Scientist: A helical tyrosine, surrounded by side chains from both VH and VL, marks this site on a Rap1a immunity protein domain-containing protein from Massilia.

The target sequence is MTGEQFVRDMVAMPKNDLASLRRERAMGYMDGLLDGTVGVRWCPNGQPVAHELSYEAAEQMKRLPPHQLTGSAAELALSMVSKIYPCPTPGSKP

The starting antibody Fv is VH: EVQLQQSGPELVKPGASVKMSCKASGYTFPYDEMHWNKQSHGKSLEWIGYIQLDGRYIGYNHKFKGKATLTVDKSSSTAYMDVRTLTSEDSAVYYCGRGFMGMMDYWGQGTTLTVSS VL: DVLMTQTPLSLPVSLGDQASISCRSSQTVQSPFGLQRLEWYLQKPGQSPKLLIYKASDRFSGVPDRFSGSGSGTDFTLKISRVEAEDLGVYYCFQTRQIPYTFGGGTKLEIK

Folding the sequences together gives this model.
Amino acid sequence: MTGEQFVRDMVAMPKNDLASLRRERAMGYMDGLLDGTVGVRWCPNGQPVAHELSYEAAEQMKRLPPHQLTGSAAELALSMVSKIYPCPTPGSKP
Amino acid sequence: EVQLQQSGPELVKPGASVKMSCKASGYTFPYDEMHWNKQSHGKSLEWIGYIQLDGRYIGYNHKFKGKATLTVDKSSSTAYMDVRTLTSEDSAVYYCGRGFMGMMDYWGQGTTLTVSS
Amino acid sequence: DVLMTQTPLSLPVSLGDQASISCRSSQTVQSPFGLQRLEWYLQKPGQSPKLLIYKASDRFSGVPDRFSGSGSGTDFTLKISRVEAEDLGVYYCFQTRQIPYTFGGGTKLEIK
């Protein structure tokens, strides 16, 4: 899924059943990605649930220049989520 | 296109329990949320909690934890709220609201609960 | 809990006037991603609430452009550029930054 498609499907309040279905697909895409990377690429601090991160990431992606949104939504979202919810680095001192 | 139909008014005695329903018509989606709100006569709205329609996530206002219990029947797209140990302070109109991230774009018509001795 | 304070509690206006409603939160409602987790609802007499504004400034579908939301962090404003009779009712701000989600106390818009 491209960044453009993900932002389009997540950001606007759905006006009809097709728009709602597209948001469901985008949520499922990101939910699977976040589940598969938790504890490795990003670490929760007790506040967010996965579906809230998906929406928040989409709103942040909307602010990017359009040429940055032609790539993978997964790579863009993981970059944003891992920056805000980093995991402890291996070997970092206590 | 989504309509939320809430169960009818309830008149109950103190100490009883009541179970209210909120049925969504049209398409319903697992990631959508059903929120519940209380409005006592002449007062502000108070958020009770939410349940994700796939039943995966539930969030409660701590003021209602143990007082209200939220459930969902995925097969019928119906959310329920059970309110126990009723007192006169529980008399209110209760609204369900379907939404996402707390943005409630559709609201039910309200269920009036009257707790009277 | 995030306390939401609305002012004024009652706002008498003449038709065609500008109206301005303030909402202040006890803690920031801005998310770590920079999103303002603030909504405005209108409850007309005898009706369920209806969403007007989300993300502090985005109008919901079908909401007239005379409604505008602004603000960030802890201070938010809803403005009505020209009040019409259909705008009467109680306005609520609502934060979704932190559970429990909380409403403001409401602002009753009424005609003088």

How should I read the results?

Colleague: Every structure and binding effect here is predicted, not measured. Numbering is sequential along each chain, and residues without a VH or VL label are the target's.

Scientist: What happens with VL Phe33 to Leu plus VL Arg97 to Tyr? The ring lies against Leu53, Glu56, Ala57, Val81, Ile84 and Tyr85; the arginine grazes Gln47.

Colleague: The pair ranks far worse than the start. Leucine covers less of that largely hydrophobic patch, and tyrosine finds no stable partner. Either mutation could contribute.

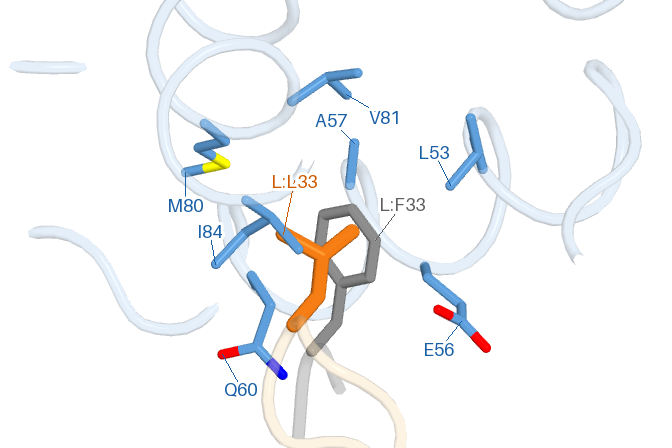
VL Phe33 to Leu near Leu53, Glu56 and Ile84, with the old side chain gray, the new orange and target residues blue. Here and below, any dashes link polar atoms that lie close in one sampled model; the description keeps to bonds found in a majority of the models.

Scientist: And VH Met101 to Ala with VL Gly34 to Glu? The methionine touches Glu52 and Tyr55; the glycine's backbone hydrogen-bonds to Arg63.

Colleague: This ranks better, becoming the running best. Alanine still meets Tyr55, glutamate keeps the backbone bond, and VH Phe100 gains Met10. Less crowding, or negative charge near Arg63, may help.

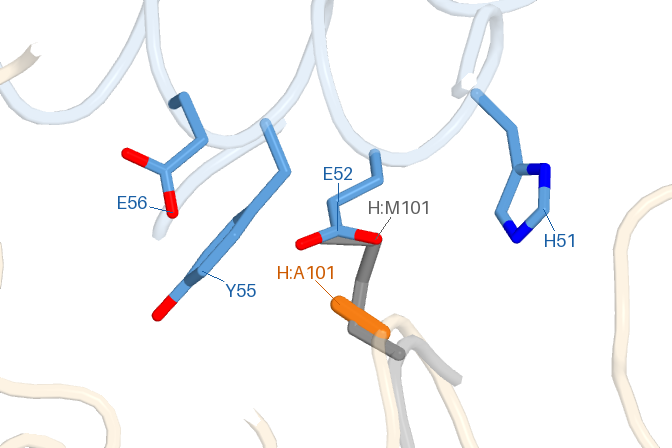
VH Met101 to Ala beside Glu52 and Tyr55.

Scientist: VH Tyr31 hydrogen-bonds to Glu24 and Asp31 and lies along Met27 and Gly28, while VL Leu35 contacts Tyr55, Glu56 and Glu59. Suppose they become Pro and Ser, respectively?

Colleague: That scores below the running best. Serine hydrogen-bonds to Glu56, but proline loses both tyrosine bonds, the pose shifts, and VH Phe29 leaves Ser20, Leu21 and Glu24. Proline's lack of a hydroxyl and backbone NH may matter.

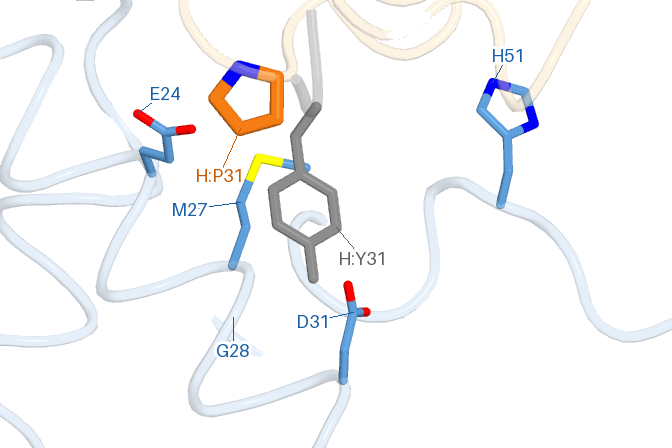
VH Tyr31 to Pro near Glu24, Met27 and Asp31.

Scientist: What about VH Asp105 to Gln, which sits against Met13?

Colleague: The ranking holds level. Glutamine also touches Met13, suggesting that contact needs no charge.

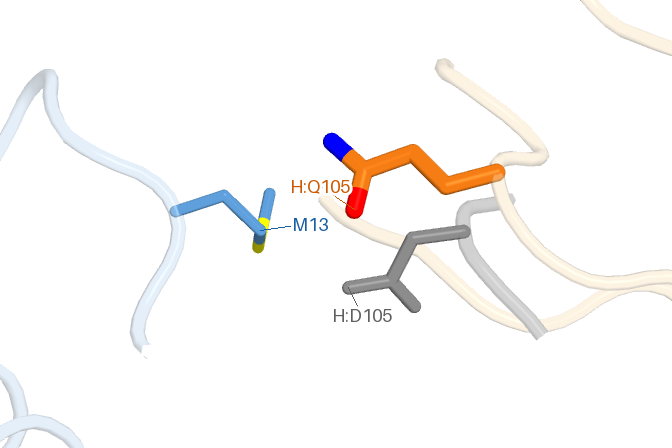
VH Asp105 to Gln beside Met13.

Scientist: VH Gly102 has no lasting target contact. How does Ser fare there?

Colleague: It is a better predicted binder and is carried forward. Serine hydrogen-bonds to His51 and Glu52, and VH Tyr50 and VH Tyr57 also engage His51. A small hydroxyl side chain probably supplies partners these polar groups were missing.

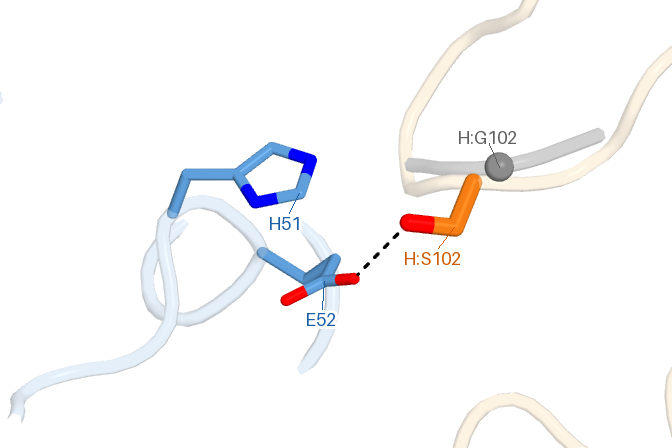
VH Gly102 to Ser beside His51 and Glu52.

Scientist: And VL Leu35 to Val, where leucine now rests on Glu56 and Glu59?

Colleague: It ranks about the same, so leucine stays. Valine keeps both contacts and seems large enough, although VL Glu34 loses its backbone bond and salt bridge to Arg63.

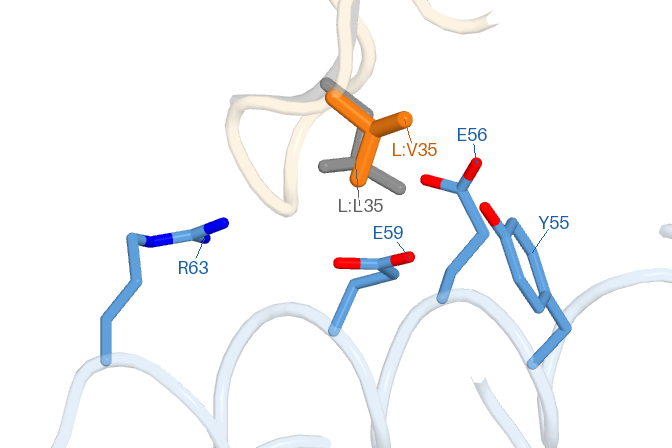
VL Leu35 to Val near Glu56, Glu59 and Arg63.

Scientist: Take VH Phe100 to Ser with VL Phe33 to His. The first ring contacts Arg23, Met27 and Tyr55; the second spans the patch from Leu53 to Ile84.

Colleague: The design ranks far lower, and its placement is too uncertain to describe. Making two hydrophobic anchors polar plausibly costs much of the packing, though their shares cannot be separated.

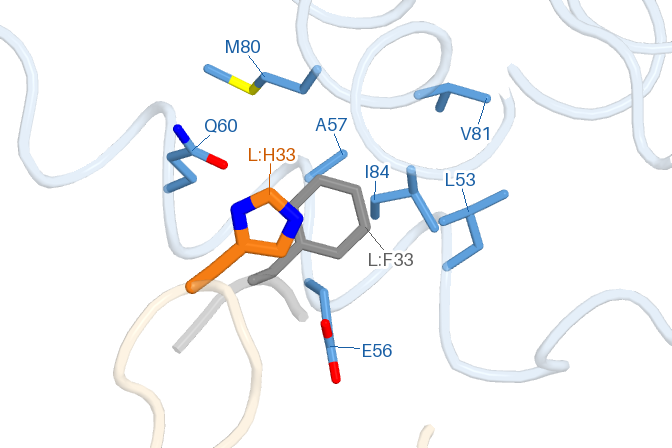
VL Phe33 to His with Leu53, Ala57, Met80 and Ile84.

Scientist: VL Arg37 forms a salt bridge with Glu56. What does Lys do?

Colleague: The ranking barely moves. Lysine preserves the bridge, so either positive side chain appears adequate.

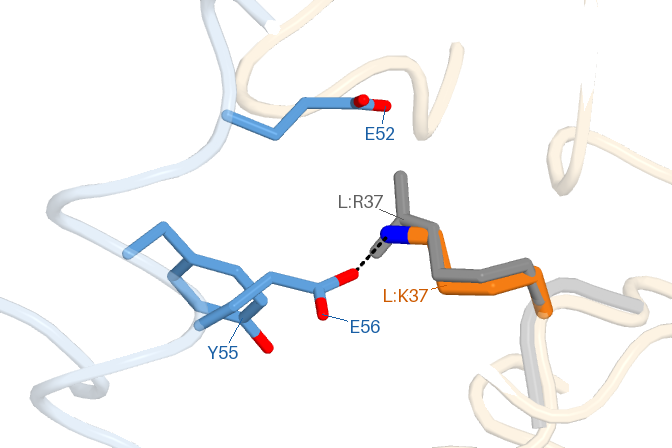
VL Arg37 to Lys beside Glu56.

Scientist: How about VL Phe33 to Leu with VL Leu35 to Val? Both original residues touch Glu56, and the ring extends to Leu53, Met80 and Val81.

Colleague: This ties with the running best, which stays. Valine holds its contacts, while the new leucine keeps only Glu56, Ala57 and Ile84. The contacts don't explain why that loss is tolerated.

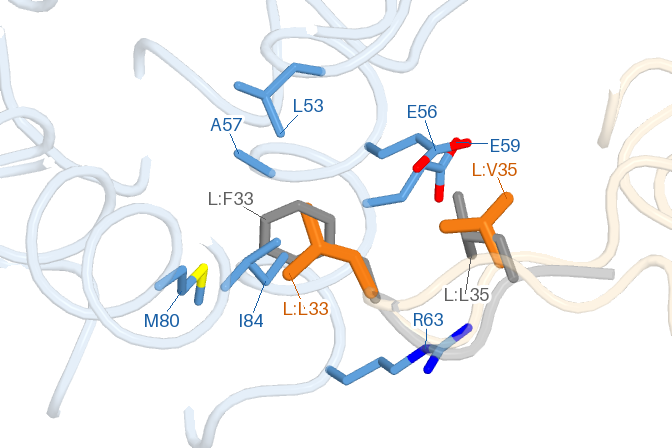
VL Phe33 to Leu and VL Leu35 to Val near Glu56, Glu59 and Ile84.

Scientist: And VL Phe33 to Ala, on that same patch?

Colleague: It is a poorer predicted binder. Alanine retains just Glu56 and the backbone bond to Arg63, and VL Glu34 loses its links to Arg63. A methyl group is probably too small to cover the patch.

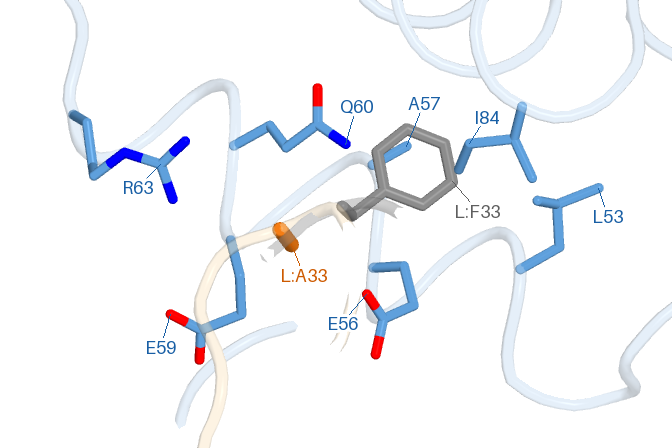
VL Phe33 to Ala near Leu53, Glu56 and Ile84.

Scientist: What of VH Asp54 to Asn with VL Phe60 to Leu? The aspartate has no consistent partner; the phenylalanine touches Met13.

Colleague: Together they score above the running best and replace it. Asparagine remains unengaged, leucine keeps Met13, VH Met103 picks up Met13, and VH Phe29 gains Asp17. Shedding negative charge near an acidic surface, or a better fit around Met13, could be responsible.

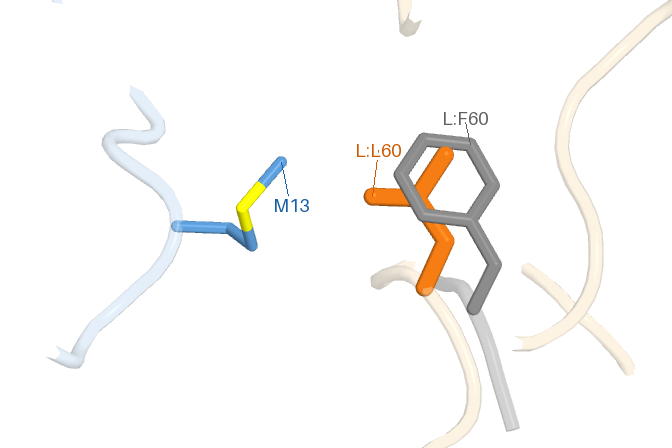
VL Phe60 to Leu beside Met13.

Scientist: Now VL Phe33 to Leu alone? The ring currently contacts Leu53, Glu56, Ala57, Gln60, Met80 and Ile84.

Colleague: That ranks worse. Leucine gives up Leu53 and Met80, and its backbone bond moves from Arg63 to Gln60. Reduced coverage likely costs something in this setting.

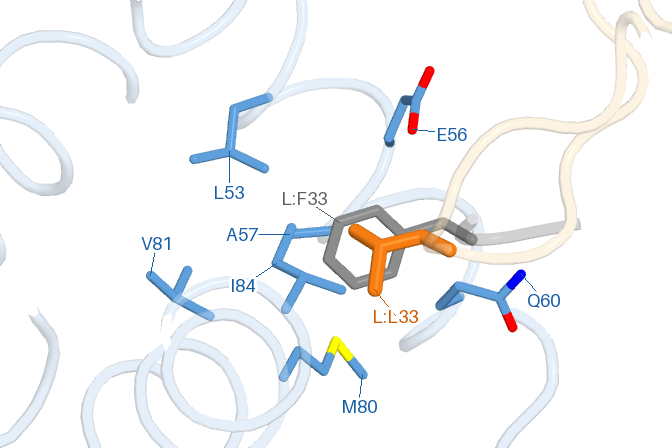
VL Phe33 to Leu near Leu53, Gln60 and Met80.

Scientist: Suppose that mutation comes with VL Pro32 to Leu, where proline touches Ile84?

Colleague: The pair comes out even with the running best and is not kept. VL Leu33 again covers less, but VL Leu32 reaches Tyr85 as well as Ile84, perhaps making up the difference.

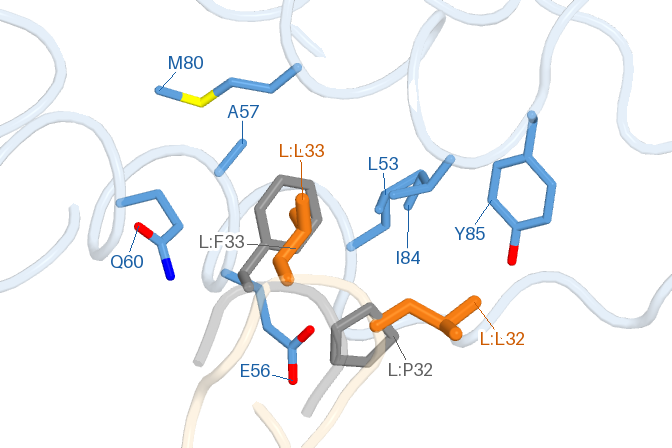
VL Pro32 to Leu and VL Phe33 to Leu near Ile84 and Tyr85.

Scientist: VH Ala101 sits against Glu52 and Tyr55, and VL Tyr54 against Met13. What if they become Lys and Trp, respectively?

Colleague: The result scores far below the running best. Lysine forms a salt bridge with Glu59, but tryptophan leaves Met13, VH Phe100 loses Met10 and Met27, and VH Ser102 loses its His51 bond. Added bulk at either position may displace neighbours.

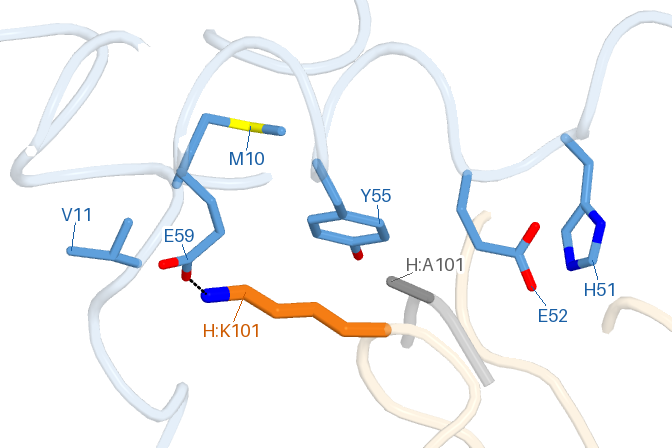
VH Ala101 to Lys near Glu52, Tyr55 and Glu59.

Scientist: And VH Phe100 to Trp, among Met10, Arg23, Met27 and Tyr55?

Colleague: It ranks lower. Tryptophan keeps the others but loses Met27, suggesting the larger ring fits less well.

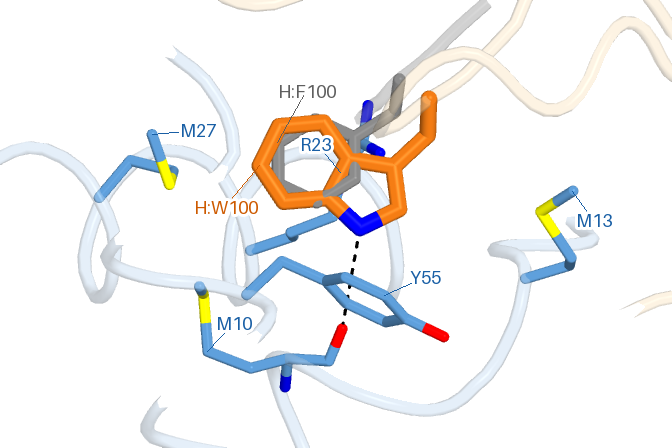
VH Phe100 to Trp with Met10, Arg23, Met27 and Tyr55.

Scientist: Which design is best overall?

Colleague: The one combining VH Asp54 to Asn, VH Met101 to Ala, VH Gly102 to Ser, VL Gly34 to Glu and VL Phe60 to Leu. It ranks far better than the start, with a confidently predicted interface.

Its sequence is VH: EVQLQQSGPELVKPGASVKMSCKASGYTFPYDEMHWNKQSHGKSLEWIGYIQLNGRYIGYNHKFKGKATLTVDKSSSTAYMDVRTLTSEDSAVYYCGRGFASMMDYWGQGTTLTVSS VL: DVLMTQTPLSLPVSLGDQASISCRSSQTVQSPFELQRLEWYLQKPGQSPKLLIYKASDRLSGVPDRFSGSGSGTDFTLKISRVEAEDLGVYYCFQTRQIPYTFGGGTKLEIK

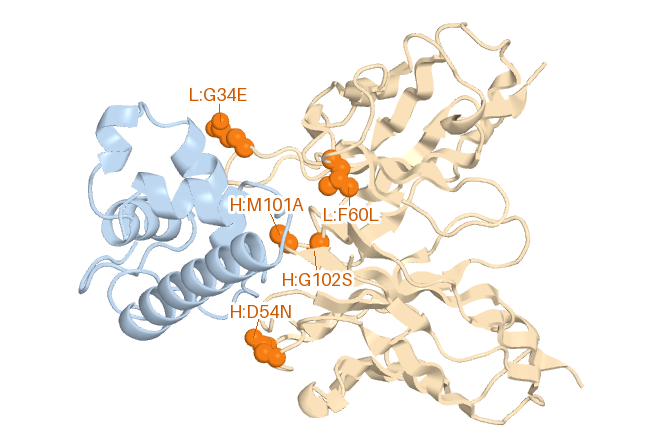
The final complex, with the target pale blue, the binder pale orange and side chains differing from the start as orange spheres.

Scientist: So what does this target want?

Colleague: The predictions favor phenylalanine at VH 100, against Met27 and Tyr55, and at VL 33, across the Leu53 and Ile84 patch. They favor serine at VH 102 for His51 and Glu52. The best design also keeps VH Tyr31 bonded to Glu24 and Asp31, Leu at VL 35, where Val also serves, and a positive VL 37 facing Glu56. Alanine at VH 101 is supported only in a paired mutation.

Avoid tryptophan at VH 100 and alanine at VL 33; leucine at VL 33 breaks even only alongside a nearby mutation. On paired evidence, be wary of polar replacements for the two phenylalanines, proline at VH 31, and lysine at VH 101 with tryptophan at VL 54.